The target is ribosome-binding factor A from Ruegeria sp., a bacterial protein that helps the small ribosomal subunit mature. The site spans a helix bearing E21 and R24, strands bearing T47, G49 and L65, and loops bearing L67 and F110.

Target sequence: MAKNKFHDGPGPSQRQLRVGEVIRRTLSEVLARGDIHDPELNRLSITVGEVRTSPDLKIATAYVLPLGGKGQEDVLQLLARNKSELRRAIGKKTGLKFTPDLRFQIDETFDRMDDTRRLFNQDAVRRDLED

Starting design, a 93-residue minibinder: MSEEEAERKALEILRRLYERAKEMEERAPDPRMKRFARFVRRAIENVMRRPSKLPLYIDMLQFIMDLSSPYPYLSEIYYEARRLKEELERELQ

Predicted structure:
């Protein structure tokens, strides 16, 4: 007997949230350990802010931000060229029956166009270049 | 203070900032501030996960300052991170 007509609230299901968090923590650990065979990727300190899965759990999108915000486009390229190794490491550490395909985007919590543009403009205006 | 003592102190400071960010996430007045606090908490957690040297902890405190400085709700974390960053910088001199 199913009492839940649907889990179509405005947000993701509980399973999506749980799987997303498992992947987020594991991805953060893998990146922090420098276990990937790419010295350029391993040099960066990358924060994984959130991982969102598709409803069928086949795709996981990780929202990331490098330390200091610098090199955002390079970070996405570095992650993408290491996607297969990262996916394998996540599968090995999580034990998920099917490890989702990985997608990477920049976390825009602080870098949304309107907020980021205002923040940078305020910093530039307020920042005295005096020593 | 030895480098090992300074690194232990830095981790204790990061733990306090983590707990403060977690509290602010729980009490956030709206979803946007909640998301900002959550990201700060997760950024701190990420640095705490790996053994690091003092310059990285100083860089992380600066990162926390940069993320928090424009948002009055996050100002307590900004000022605490700034004070602690300055303290750790003195240990490098």

The binder meets this site mainly through its second and third helices. Nothing here is measured: all structures and outcomes come from a prediction model.

## Mutant 1: R49N, L56F, D59F

With R49N, L56F and D59F, predicted affinity is far lower than for the starting design, the current lead. Binder R49 in helix 2 lies near the like-charged target R24, while L56 and D59 in helix 3 only graze target L67. The mutant cannot be placed reliably on the target. Two new rings may crowd the interface, but no single mutation can be blamed.

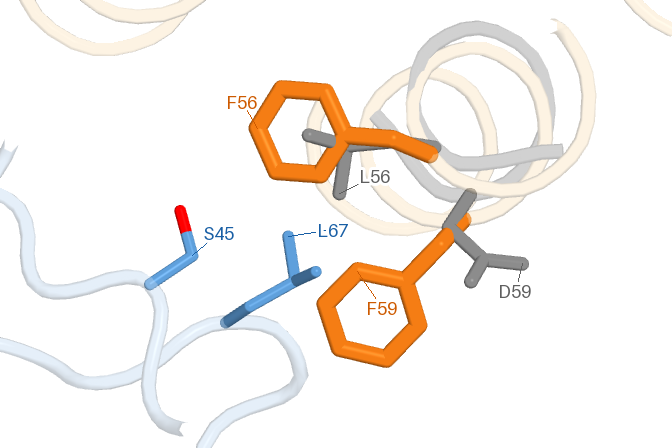
D59F and L56F, overlaid on the earlier pose near target S45 and L67, with old side chains gray, new ones orange and target residues blue. Only one of the repeated predictions is pictured each time, with dashes for its possible hydrogen bonds; a bond that most other predictions lack is treated as absent in the text.

## Mutant 2: Y71F

Y71F leaves predicted affinity about level. This binder loop residue loses its hydroxyl, and its ring trades contact with target F110 for contact with M113. One nonpolar partner seems about as good as the other, and the current lead stays.

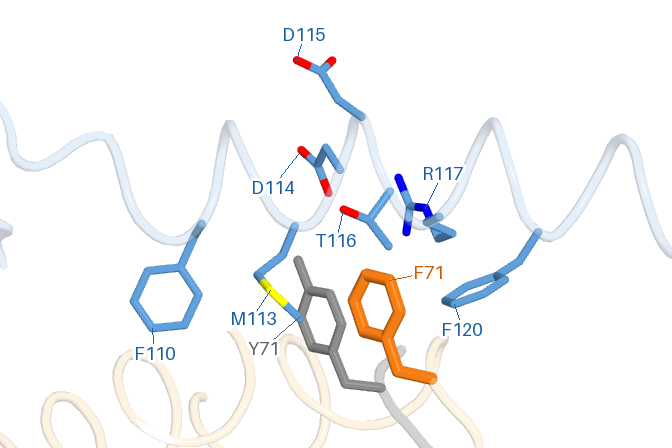
Y71F with target F110, M113 and nearby residues.

## Mutant 3: R35L

R35L comes out far behind in the prediction. Binder R35, in helix 2, only brushes target T109, yet with leucine there the model finds no dependable pose. That faint contact does not explain the result. Perhaps the positive charge suits the acidic target residues nearby.

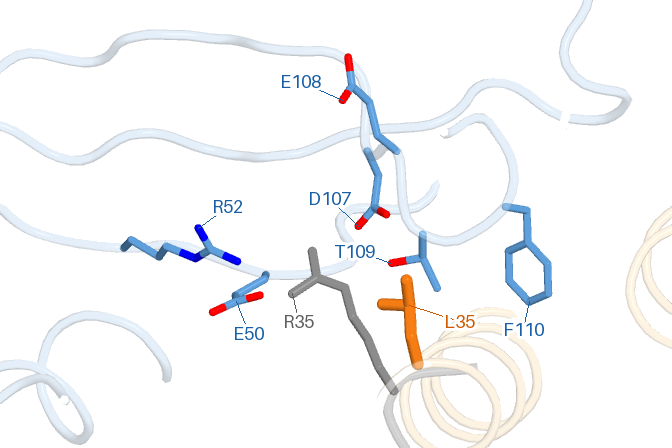
R35L, overlaid on the earlier pose near target E50, D107 and T109.

## Mutant 4: R32E, R42Y

Together, R32E and R42Y are computed to be favorable. In helix 2, binder R32 forms a salt bridge with target D115, whereas E32 has no lasting partner. R42 pairs with target E21 and hydrogen-bonds to the G49 backbone, but also sits against the positive R24. Y42 rests on R24 and G49 without that repulsion, which may be the benefit, though neither mutation is tested alone.

The binder shifts, its R49 reaching target E29 and its N46 losing a hydrogen bond to the target I46 backbone. This mutant becomes the current lead.

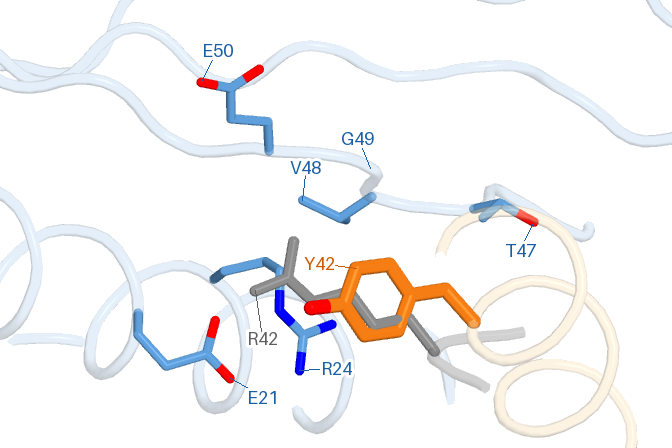
R42Y with target E21, R24 and G49.

## Mutant 5: Y57F, Y71F, E91I

Predicted affinity is higher with Y57F, Y71F and E91I, and all three are carried forward. Binder position 71 touches target F110 and M113 both before and after, while positions 57 and 91, in helices 3 and 4, make no consistent target contact. The interface therefore offers no explanation. Y71F was neutral in the starting design, so the other two might help the binder's own fold, but that is a guess.

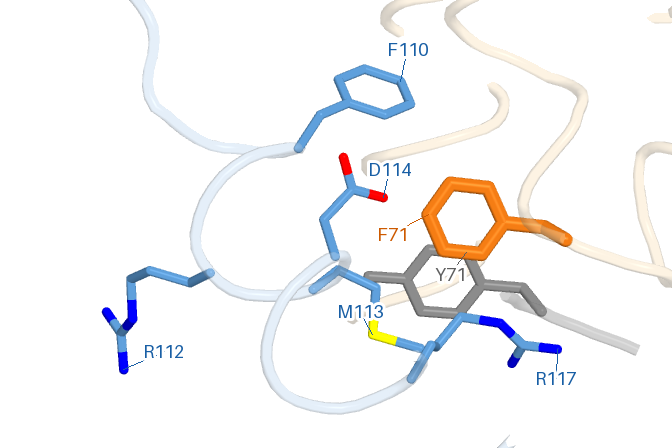
Y71F with target F110, M113 and R117.

## Mutant 6: A43H

A43H is computed to be strongly unfavorable. Binder A43, in helix 2, sits just within reach of target T47. Histidine hydrogen-bonds to T47 and touches target L67, but the pose moves and binder F71 loses target F110. The ring probably needs more room than this spot offers.

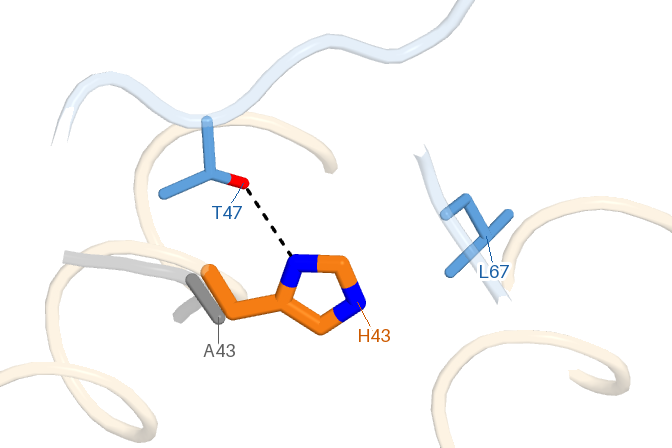
A43H with target T47 and L67.

## Mutant 7: F71R

F71R falls behind the current lead in the prediction. Phenylalanine lies against target F110 and M113, whereas arginine finds no stable partner. As the binder repositions, its F36 leaves target T109 and its E45 loses a salt bridge to target R24. This nonpolar patch appears to prefer either aromatic ring to a charged chain.

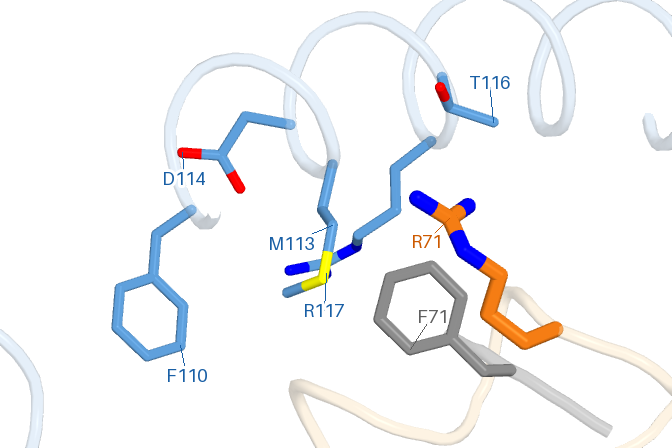
F71R with target F110, M113 and R117.

## Mutant 8: F36V, F39Y

Combining F36V with F39Y makes predicted affinity much lower. In helix 2, binder F36 covers target T109, F110 and M113, but the smaller valine reaches only F110. F39 spans target T47, G49, L65, D107 and F110; tyrosine adds a hydrogen bond to D107 and gives up T47. The pose also changes, separating binder M60 from target L67. Lost nonpolar contact plausibly outweighs the new bond, though the two mutations cannot be judged separately.

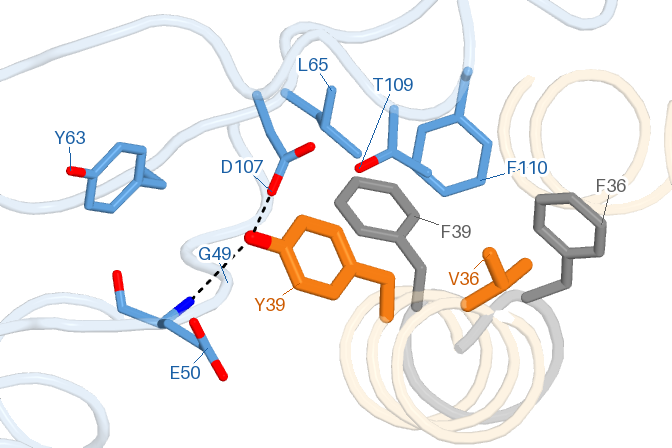
F39Y and F36V with target G49, L65, D107, T109 and F110.

## Mutant 9: P72V

The prediction puts P72V behind. Binder P72 makes only glancing contact with target N121, and valine has no regular partner. So small a change in contact explains little. Proline restricts the backbone, so it may help shape the loop that carries F71.

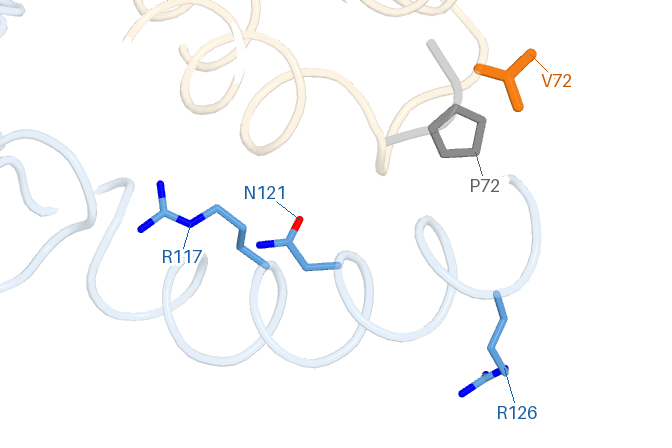
P72V with target R117, N121 and R126.

## Mutant 10: F36Q, F63Y, L67V

F36Q, F63Y and L67V are computed to be highly unfavorable as a set. In the current lead, binder F36 lies over target T109, F110 and M113. From helix 3, F63 meets target L65 and L67, and the binder's own L67 meets target F110. The mutant has no trustworthy pose. Making two of these side chains more polar and shortening the third probably erodes the hydrophobic center of the interface.

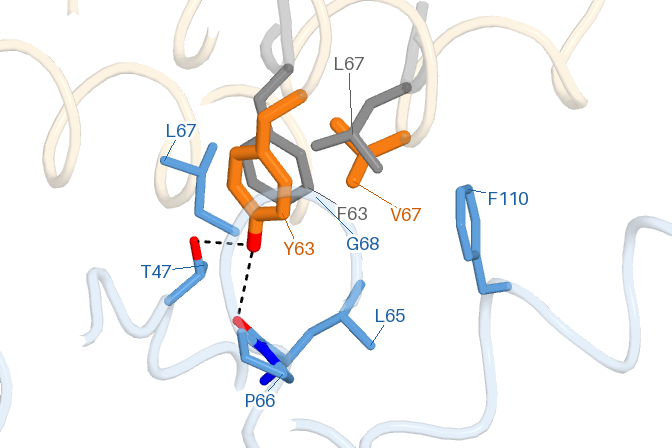
F63Y and L67V with target L65, L67 and F110.

## Mutant 11: R49M

R49M comes out ahead in the prediction and becomes the current lead. Binder R49 hydrogen-bonds to the backbone of target R25, while methionine settles against S28 and E29 on the same target helix. Elsewhere, binder E32 gains a salt bridge to target R112. A long, uncharged side chain may fit this surface well without adding positive charge near the target's arginines.

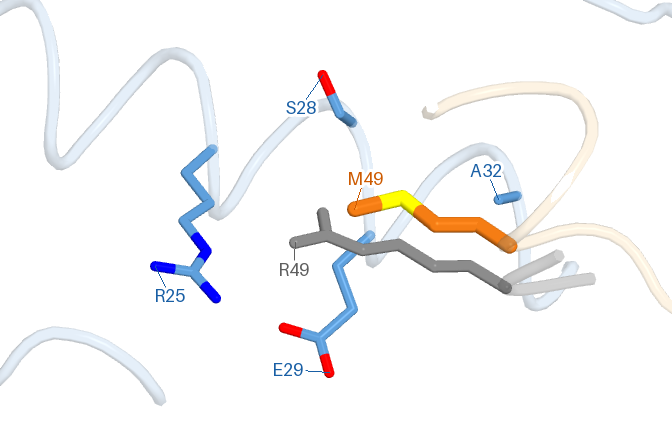
R49M with target R25, S28, E29 and A32.

## Mutant 12: F39I, F63Y

With F39I and F63Y, predicted affinity is far lower. Isoleucine at binder position 39 keeps target G49, L65 and F110 but no longer reaches T47 or D107. At position 63, phenylalanine touches target L65, L67 and G68, and tyrosine retains only L67. Binder N46 also loses its hydrogen bond to target S45. Both mutated positions cover less of the target, so either could be responsible.

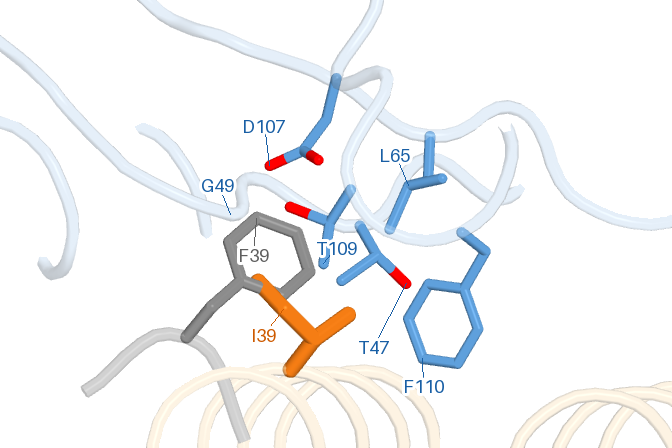
F39I with target T47, G49, L65, D107 and F110.

## Mutant 13: P31E, N46T, Y73R

P31E, N46T and Y73R are computed to be roughly neutral, so the current lead stays. Binder positions 31 and 73 have no persistent target contact before or after. At 46, threonine gives up the hydrogen bond to target S45 and just skims A32, I46 and T47.

In the altered pose, binder R35 pairs with target E50 but nears the like-charged R52, and binder R50 hydrogen-bonds to the target L31 backbone. Meanwhile, binder E32, F36 and F39 lose target R112, T109 and G49, respectively. Gains and losses may simply cancel.

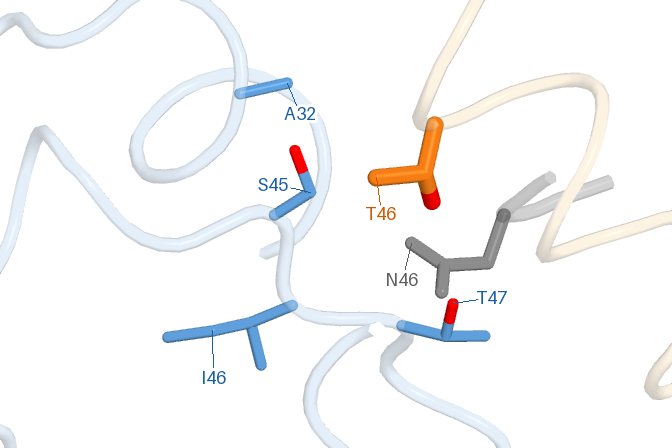
N46T with target A32, S45, I46 and T47.

## Mutant 14: Y42D, E45D, P70Y

The mutant with Y42D, E45D and P70Y ends up well behind in the prediction, by a large margin. In the current lead, binder Y42 rests on target R24 and G49, E45 forms a salt bridge with R24, and P70 touches target M113 from the loop. No convincing pose emerges after the mutations. Short aspartates may fail to replace the ring and the glutamate's reach, or losing proline may disturb the loop.

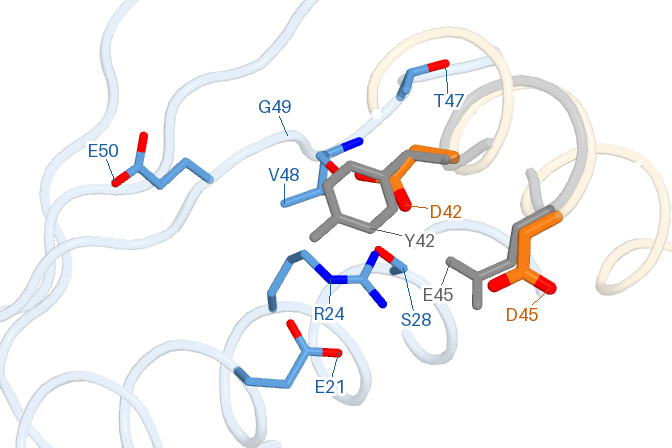
Y42D and E45D, overlaid on the earlier pose near target E21, R24 and G49.

## Mutant 15: A43H

A43H, now in the lead that carries M49, gives much lower predicted affinity. Histidine again turns alanine's marginal contact with target T47 into a hydrogen bond. Binder F63 gains target G69, but binder M60 loses target L67. The same result in two backgrounds suggests that position 43 has little space.

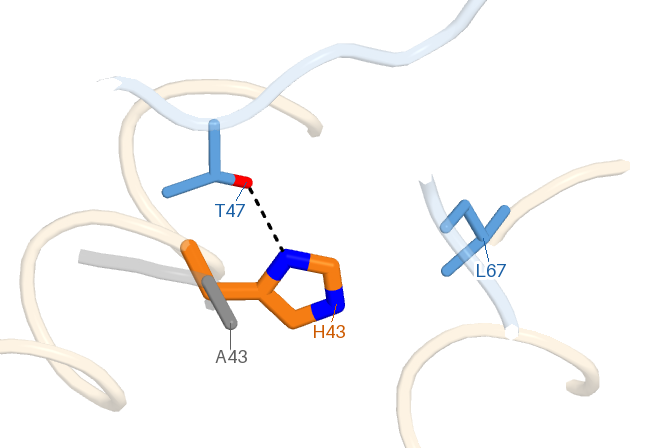
A43H beside target T47 and L67.

## Mutant 16: R35Y, N46S, F63L

R35Y, N46S and F63L together are computed to be very unfavorable. Where binder R35 hardly meets target T109, tyrosine contacts K5, F6 and T109 and hydrogen-bonds to D107. Serine at 46 loses the bond to target S45, only grazing I46 and T47. Leucine at 63 keeps target L67 but loses L65 and G68. The pose moves, with binder F36 gaining target M113 and E32 losing R112. Losing R35 was already costly in mutant 3, but the smaller residue at 63 may also contribute.

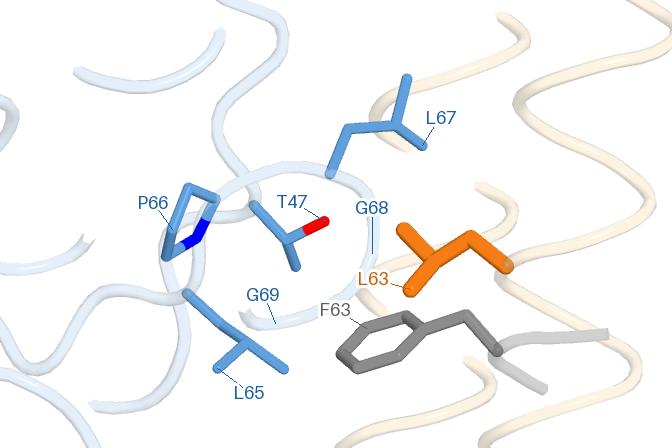
F63L with target L65, L67 and G68.

## What this target wants

The best design overall is mutant 11, which carries R32E, R42Y, R49M, Y57F, Y71F and E91I. Its predicted affinity is far higher than that of the starting design, and its interface is modelled with confidence.

Final sequence: MSEEEAERKALEILRRLYERAKEMEERAPDPEMKRFARFVRYAIENVMMRPSKLPLFIDMLQFIMDLSSPFPYLSEIYYEARRLKEELERILQ

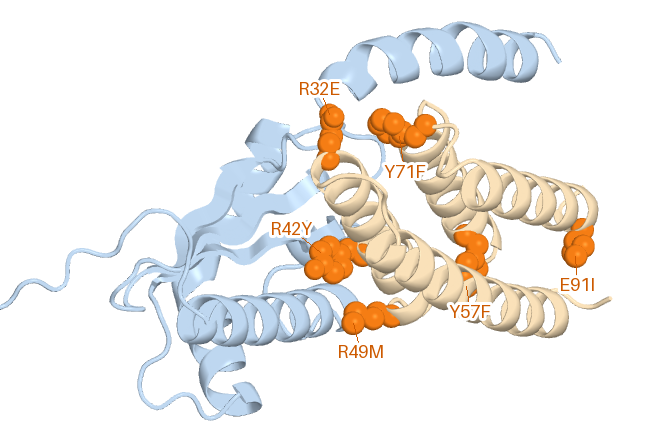
The final complex, with the target pale blue, the binder pale orange and side chains that differ from the start as orange spheres.

The predictions favor a broad hydrophobic center. Binder F39 spans target T47, G49, L65 and F110; binder F36, L67 and F71 gather around target F110; and binder M60 and F63 cover target L67. Every mutant that replaces F36, F39 or F63 falls far behind, although each includes other mutations. Position 71 accepts either aromatic residue tried.

Along the target helix, the favored design has uncharged Y42 against R24 and long, nonpolar M49 against S28 and E29. Binder glutamates E45 and E32 pair with target R24 and R112, while binder N46 and R50 add hydrogen bonds around target S45. Of these, the N46 bond and the E32 salt bridge appear replaceable.

The predictions argue against bulk at binder position 43, positive charge at 71, and replacing R35 or P72, even though those two hardly contact the target. They also discourage trading nonpolar coverage for an extra hydrogen bond.